Researcher: The target is a bacterial DUF503 family protein: MVFSLGRIALYLREKPPSLKEKRRVVKSLKDRIRARFNVSISEVDNQDLRHRATLGIALVCSDRKQAQTISDRIVEFIREAKKVEIIEHDFIIENY

The starting nanobody, numbered sequentially along its chain, is: QVQLVESGGGVVQPGRSLRLSCAASGSISNITDMGWYRQAPGKQRELVASIFSRSGFINYADSVKGRFTISRDNSKNTMYLQMNSLKPEDTAVYYCYAYKAPSGGGRSGRSTGYWGQGTQVTVSS

In silico complex, binder last:
């Protein structure tokens, strides 16, 4: 069994006027990712910042190439989103 | 610690081709993904093409699919964007980007993004 654990740090390109509006943007992004990919996803850091969000992502696969491909496709999906910019991304792919 | 320099932009007529280059220097090991954005006047920056080193995944924006080709020459540490059948709506400043992970043991770092200065592409008759 192979797993991928990812951390993706984001800027929100247009600073939301409130934390409520920021959370709406982040929730929309998480929902779109979950609709396309079979992953667990949560905001794991920067919850109190209007212009930052850090997403934690986890998935399991049967092989390392598939895990790497899905992780790369998630990064690209987020990069296509207009309201956010990726600051950093870090994925660990290991056998279990 | 990574420097990216774009070149190859210019003024061309519709239907012609250009080839953009993005030369990478500095600490260029462990690049995870590279690609191109563009920004036209008065518009938001948009992703054009990307290439992922580990998976080999390549993606193109729908507006350029079939006309543009991204490639990489590892011996020259250079990424290319071949732009064929250029249209006026392709007019923009084109930026290359790269993300790299630090080398080393454990979880000592995150992939960080690096950006070039941009090169102007103008398509007009």
């Amino acid at each position: 069994m192979v797993f991928s654990l990812g951390r993706i740090a984001l800027y929100l390109r247009e600073k939301p006027p409130s934390l409520k509006e920021k959370r709406r943007v982040v929730k929309s992004l998480k929902d779109r990712i979950r609709a396309r990919f079979n992953v667990s996803i949560s905001e794991v850091d920067n919850q109190d910042l209007r212009h930052r969000a850090t997403l934690g992502i986890a998935l399991v696969c049967s092989d390392r190439k598939q895990a790497q491909t899905i992780s790369d496709r998630i990064v690209e999906f987020i990069r296509e989103a207009k309201k956010v910019e990726i600051i950093e991304h870090d994925f660990i792919i290991e056998n279990y | 610690q990574v420097q990216l320099v774009e070149s190859g932009g210019g003024v061309v007529q519709p239907g012609r081709s250009l080839r953009l280059s993005c030369a990478a220097s500095g600490s260029i090991s462990n690049i995870t993904d590279m690609g191109w954005y563009r920004q036209a006047p008065g518009k938001q920056r948009e992703l054009v093409a990307s290439i992922f080193s580990r998976s080999g995944f390549i993606n193109y924006a729908d507006s350029v699919k079939g006309r543009f080709t991204i490639s990489r020459d590892n011996s020259k540490n250079t990424m290319y964007l071949q732009m064929n059948s250029l249209k006026p709506e392709d007019t923009a400043v084109y930026y290359c980007y790269a993300y790299k992970a630090p080398s080393g043991g454990g979880r000592s770092g995150r992939s960080t993004g690096y950006w070039g200065q941009g090169t102007q592409v103008t398509v007009s008759s």

Modeller: All structures and binding outcomes here are computed predictions, not measurements.

Researcher: The first mutant is Ser55Lys/Ser111Gly/Thr112Ile. In CDR2, Ser55 touches target Gln68 and Thr69 and hydrogen-bonds to Asp72. In CDR3, Ser111 pairs backbones with target His89, while Thr112 grazes Ile87 and Glu88. Is the binder improved?

Modeller: It appears not; predicted binding worsens, so the starting design remains the template. No reliable pose emerges, though glycine's flexibility may weaken the backbone pairing.

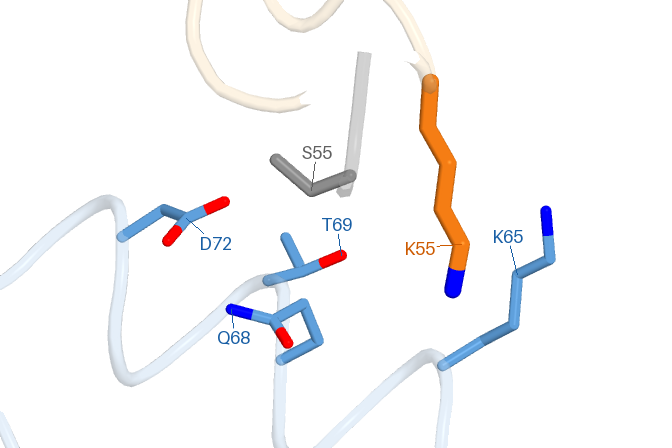
Ser55Lys is overlaid on the template's pose near target Gln68, Thr69 and Asp72, with the old side chain gray, the new orange and target residues blue. Dashes in these pictures mark polar contacts in a single prediction; the discussion ignores those that don't recur across predictions.

Researcher: Binder Phe52, in CDR2, rests against Asp72, Val75 and Glu76 on the target's helix. Does Phe52Leu bind more or less avidly than the template?

Modeller: Less avidly, by prediction. The complex is too uncertain for contacts to explain why.

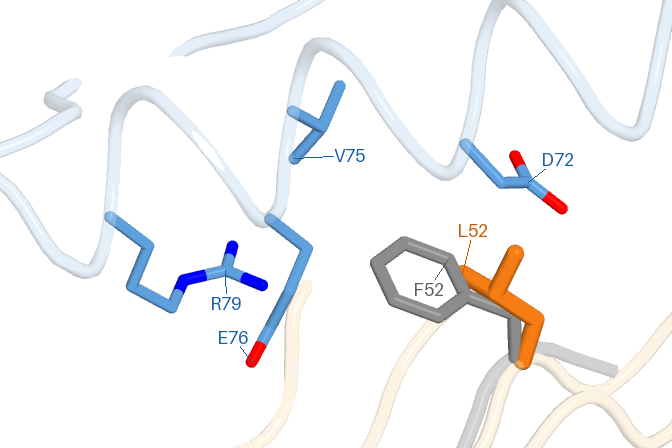
Phe52Leu is overlaid near target Asp72, Val75, Glu76 and Arg79.

Researcher: Phe52Val/Tyr99Phe/Gly109Arg changes that position and two in CDR3. Tyr99 touches target Arg79, Ile86 and His89, hydrogen-bonding to Ile86's backbone, and Gly109 brushes target Asp90. Is binding better or worse?

Modeller: Far better in the prediction, and this becomes the template. Val52 still touches target Asp72 and Glu76, Phe99 loses the hydrogen bond but adds target Ile87, and Arg109 makes a backbone hydrogen bond with target Asp90. Framework Glu46 gains a salt bridge to target Lys82. Phenylalanine may sit better against the isoleucines, but no replacement can be credited alone.

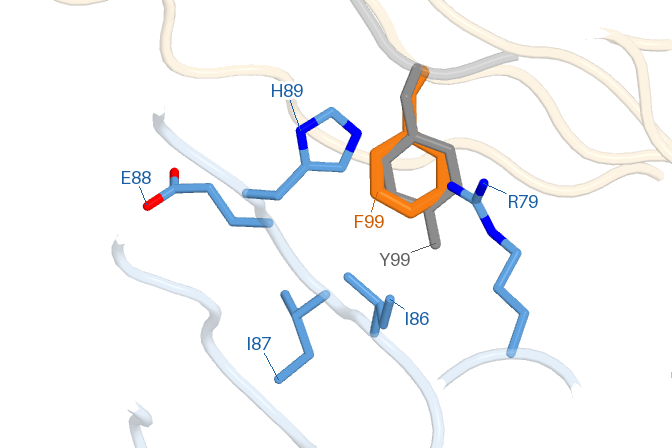
Tyr99Phe is shown with target Arg79, Ile86, Ile87 and His89.

Researcher: Pro102, in CDR3, has no steady target contact. Is Pro102Ser bad news for binding?

Modeller: No, good news: predicted binding rises, and serine is kept. It makes no steady contact either, so contacts leave the gain unexplained.

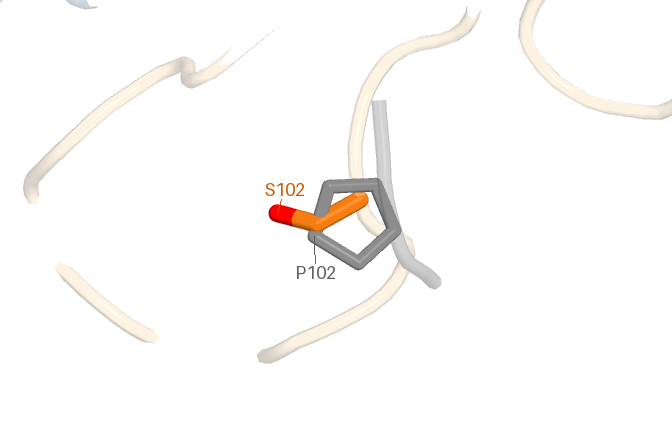
Pro102Ser is shown with no target residue close enough to draw.

Researcher: Arg54, in CDR2, now forms a salt bridge with target Asp72, and Arg109 has backbone hydrogen bonds with target Asp90 and Phe91. Would you expect Arg54Asn/Arg109Gln to loosen the hold?

Modeller: No, the modelled hold tightens, and both join the template. Asn54 lies against target Gln68, and Gln109 keeps the backbone pairing with target Phe91, which needs no positive charge. That suggests why arginine is dispensable there, but doesn't explain the gain.

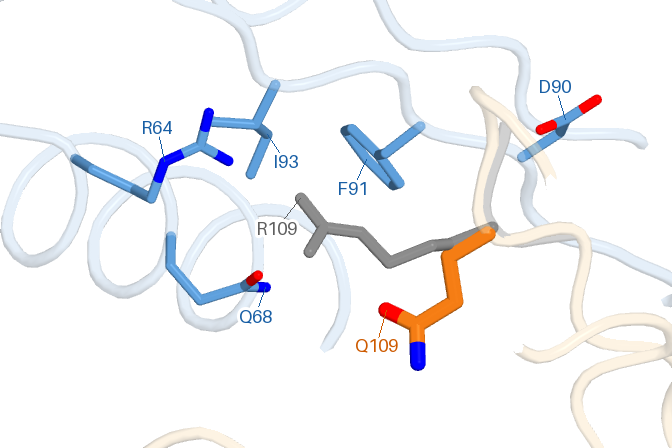
Arg109Gln is shown with target Gln68, Asp90 and Phe91.

Researcher: Binder Ser55 hydrogen-bonds to target Asp72. In CDR3, Arg110 touches target Asp90 and forms a salt bridge with Glu88, while Ser111 pairs with target His89. Does Ser55Gly/Arg110Asn/Ser111Asn improve things?

Modeller: It appears not; computed binding worsens greatly. Asn111 keeps the pairing, but Gly55 loses steady contact and Asn110 only hydrogen-bonds to target Glu88. Binder Gln109 and Thr112 also lose hydrogen bonds. Removing a positive charge beside this acidic strand plausibly contributes.

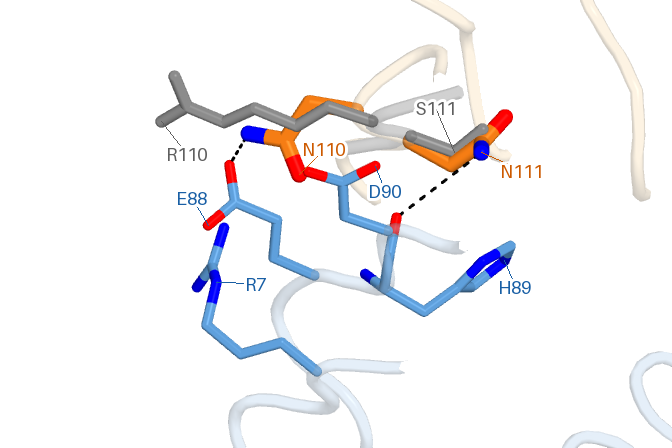
Arg110Asn/Ser111Asn is shown with target Glu88, His89 and Asp90.

Researcher: Phe57, in CDR2, leans on target Arg73 and Glu76. Binder Phe99 sits among target Arg79, Ile86, Ile87 and His89, and Thr112 hydrogen-bonds to target Glu88. Does Phe57His/Phe99His/Thr112Phe bind more or less avidly?

Modeller: Much less avidly, the prediction says, with no dependable pose. Histidine may be too polar at 99, and phenylalanine lacks threonine's hydrogen-bonding hydroxyl.

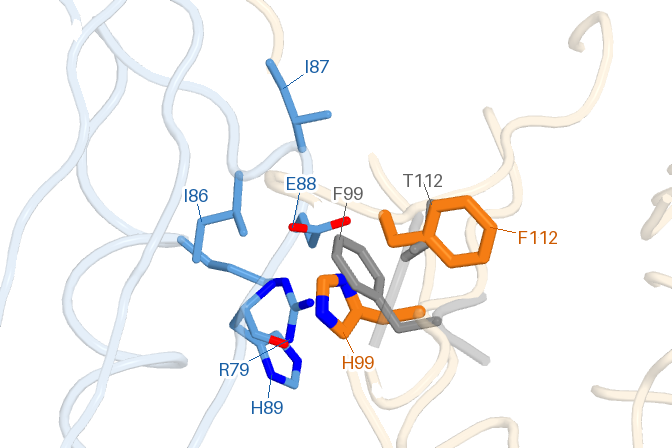
Phe99His/Thr112Phe is overlaid near target Arg79, Ile86, Glu88 and His89.

Researcher: Ser50Ile/Phe99Ala/Ser108Gly also replaces that ring. Ser50, in CDR2, hydrogen-bonds to target Glu76; Ser108, in CDR3, bonds to target Asp90 and touches Ile92. Better or worse?

Modeller: Far worse; predicted binding drops and the binder's placement is uncertain. Losing the ring and two hydroxyls probably costs both packing and hydrogen bonds.

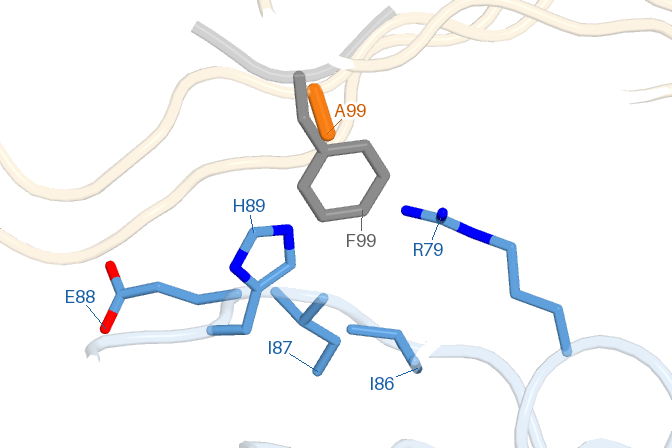
Phe99Ala is overlaid near target Arg79, Ile86, Ile87 and His89.

Researcher: Is Ser50Thr/Phe99Trp/Ser108Thr, at those same contacts, bad news?

Modeller: Yes, modelled binding suffers badly, without a trustworthy pose. The hydroxyls and aromatic character survive, so added bulk somewhere may be the trouble.

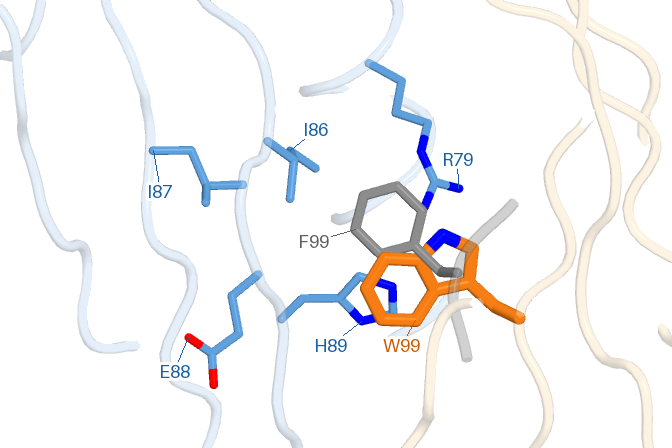
Phe99Trp is shown with target Arg79, Ile86, Ile87 and His89.

Researcher: Would Phe57Leu alone, where the ring meets target Arg73 and Glu76, loosen the hold?

Modeller: No, the predicted hold is about the same, and the template stays. Leucine touches target Asp72 and Arg73, suggesting this spot needs no aromatic ring.

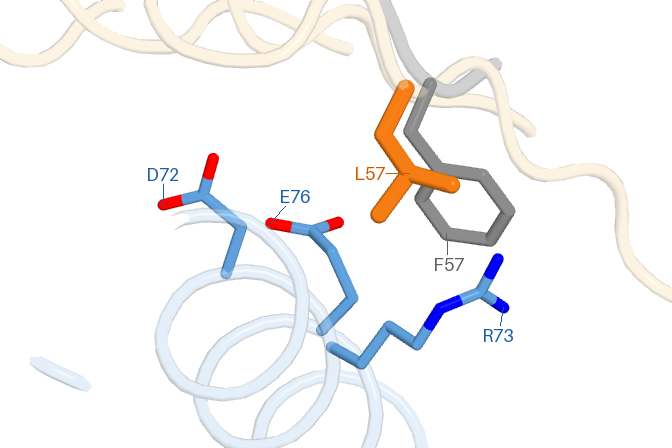
Phe57Leu is shown with target Asp72, Arg73 and Glu76.

Researcher: Met34Val/Val52Asn/Phe57Leu includes that replacement. Met34, in CDR1, has no steady target contact, and Val52 touches target Asp72 and Glu76. Is the binder improved?

Modeller: It appears so; predicted binding improves, and all three carry forward. Asn52 keeps both contacts and adds a hydrogen bond to target Glu76, while Ser55 gains contacts with target Gln68, Thr69 and Asp72. An amide plausibly suits this acidic patch. Leu57 alone is neutral, but Val34 could contribute indirectly.

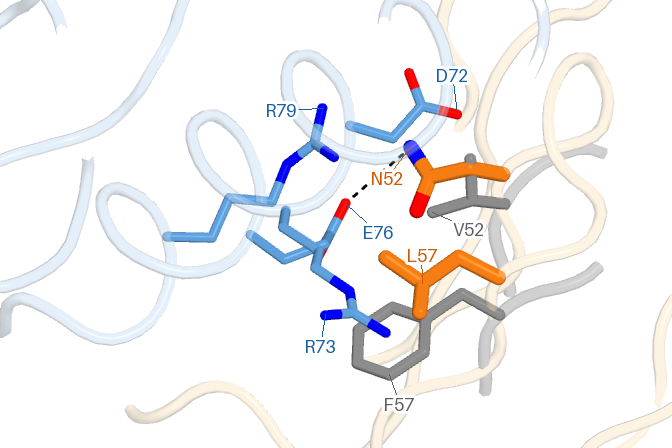
Val52Asn/Phe57Leu is shown with target Asp72, Arg73 and Glu76.

Researcher: Asn59, in CDR2, hydrogen-bonds to target Glu80, and Gln109 pairs backbones with target Phe91. Does Asn59Thr/Gln109Trp bind more or less avidly?

Modeller: Less avidly, as modelled. Both new residues merely graze the target. The two lost hydrogen bonds probably outweigh a salt bridge gained between framework Arg45 and target Glu85.

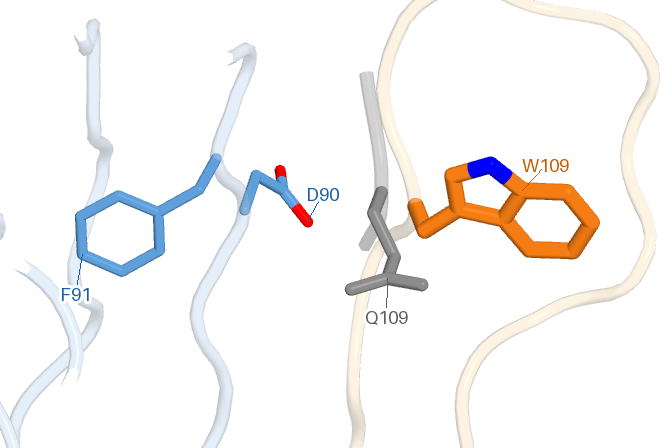
Gln109Trp is shown with target Asp90 and Phe91.

Researcher: Asp33, in CDR1, forms a salt bridge with target Arg79 and hydrogen-bonds to His89, though it lies near the like-charged Glu76. Binder Asn59 bonds to target Glu80. Is Asp33Ser/Asn59Ser better or worse?

Modeller: Far worse by prediction, with no settled pose. Serine relieves the repulsion, but it cannot form the salt bridge and may be too short at 59.

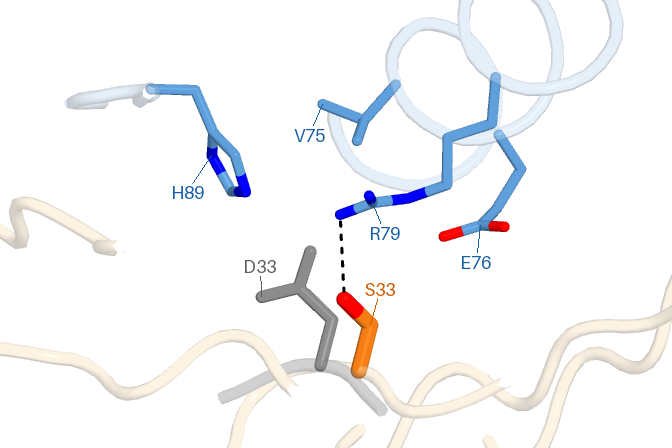
Asp33Ser is shown with target Glu76, Arg79 and His89.

Researcher: Thr32, in CDR1, skims target His89. Binder Ser55 nestles against target Gln68, Thr69 and Asp72, hydrogen-bonding to the last. Is Thr32Asn/Ser55Glu bad news?

Modeller: Yes, computed binding suffers greatly. Neither new residue holds a steady contact, and Asn52 loses its bond to target Glu76. Glutamate is probably too long here and repelled by target Asp72.

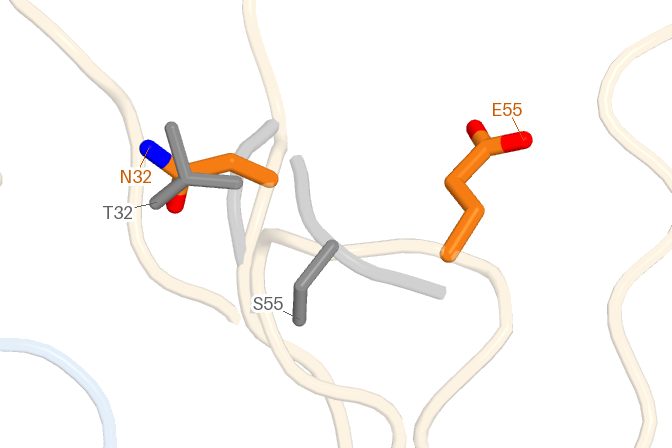
Thr32Asn/Ser55Glu is shown with the template laid onto the mutant's pose and no target residue close enough to draw.

Researcher: Binder Asp33 engages target Arg79 and His89, Phe99 touches target Arg79 and Ile86 through His89, and Ser111 pairs with target His89. Would Asp33Ser/Phe99Tyr/Ser111Asp loosen the hold?

Modeller: Yes, the predicted hold loosens sharply, leaving no reliable pose. Tyrosine fits in the starting design, so likelier causes are losing Asp33's salt bridge and adding an acid near target Glu88 and Asp90.

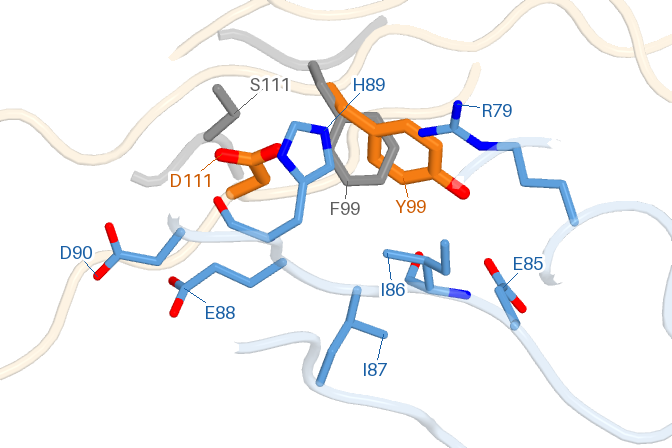
Phe99Tyr/Ser111Asp is overlaid near target Arg79, Glu88, His89 and Asp90.

Researcher: Binder Asn52 and Asn59 hydrogen-bond to target Glu76 and Glu80, respectively. Does Asn52Lys/Asn59Pro improve the binder?

Modeller: It appears not; predicted binding is far worse and the pose unclear. Lysine may be too long despite its complementary charge, while proline cannot donate a hydrogen bond and may distort the backbone.

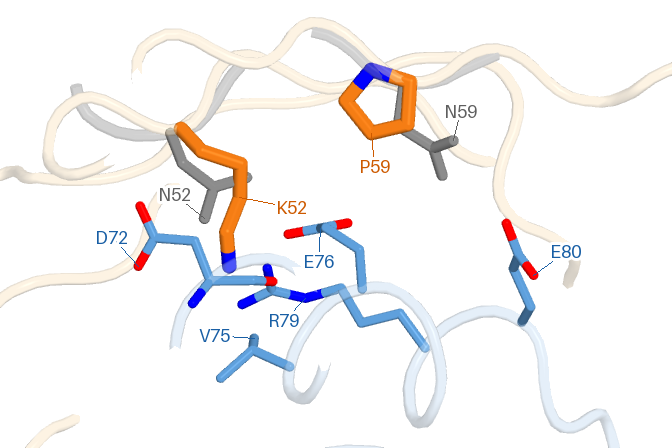
Asn52Lys/Asn59Pro is overlaid near target Asp72, Glu76 and Glu80.

Researcher: Which design is best overall?

Modeller: The one carrying Met34Val/Phe52Asn/Arg54Asn/Phe57Leu/Tyr99Phe/Pro102Ser/Gly109Gln, predicted to bind far better than the start: QVQLVESGGGVVQPGRSLRLSCAASGSISNITDVGWYRQAPGKQRELVASINSNSGLINYADSVKGRFTISRDNSKNTMYLQMNSLKPEDTAVYYCYAFKASSGGGRSQRSTGYWGQGTQVTVSS

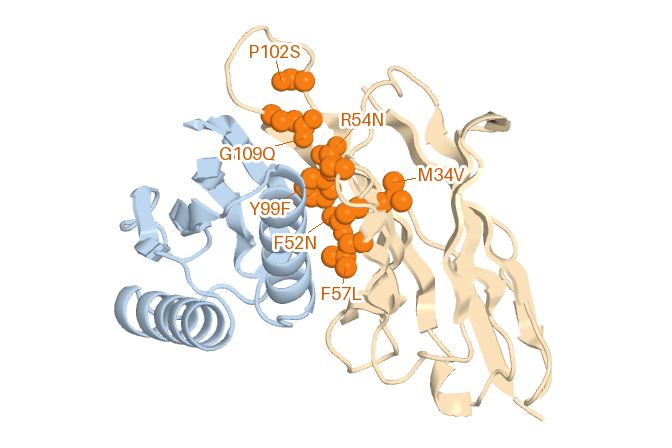
The final complex shows the target in pale blue, the binder in pale orange and the changed side chains as orange spheres.

Researcher: What does this target want from a binder?

Modeller: Along the target helix's Asp72, Glu76 and Glu80, the predictions favor compact hydrogen-bond donors: binder Ser50, Asn52, Ser55 and Asn59, with leucine or phenylalanine at 57. Around target Arg79 and His89, they favor an acid at binder position 33 and phenylalanine at 99. Along the target's strand, they favor backbone pairing through binder Gln109, Ser111 and Gly113, with Ser108, Arg110 and Thr112 engaging its acids.

They disfavor mutants that remove Asp33, replace Phe99, enlarge Ser50 or Ser55, disturb the strand pairing, or add acids at 55 or 111. Those warnings come from combined replacements, so each position's share remains uncertain.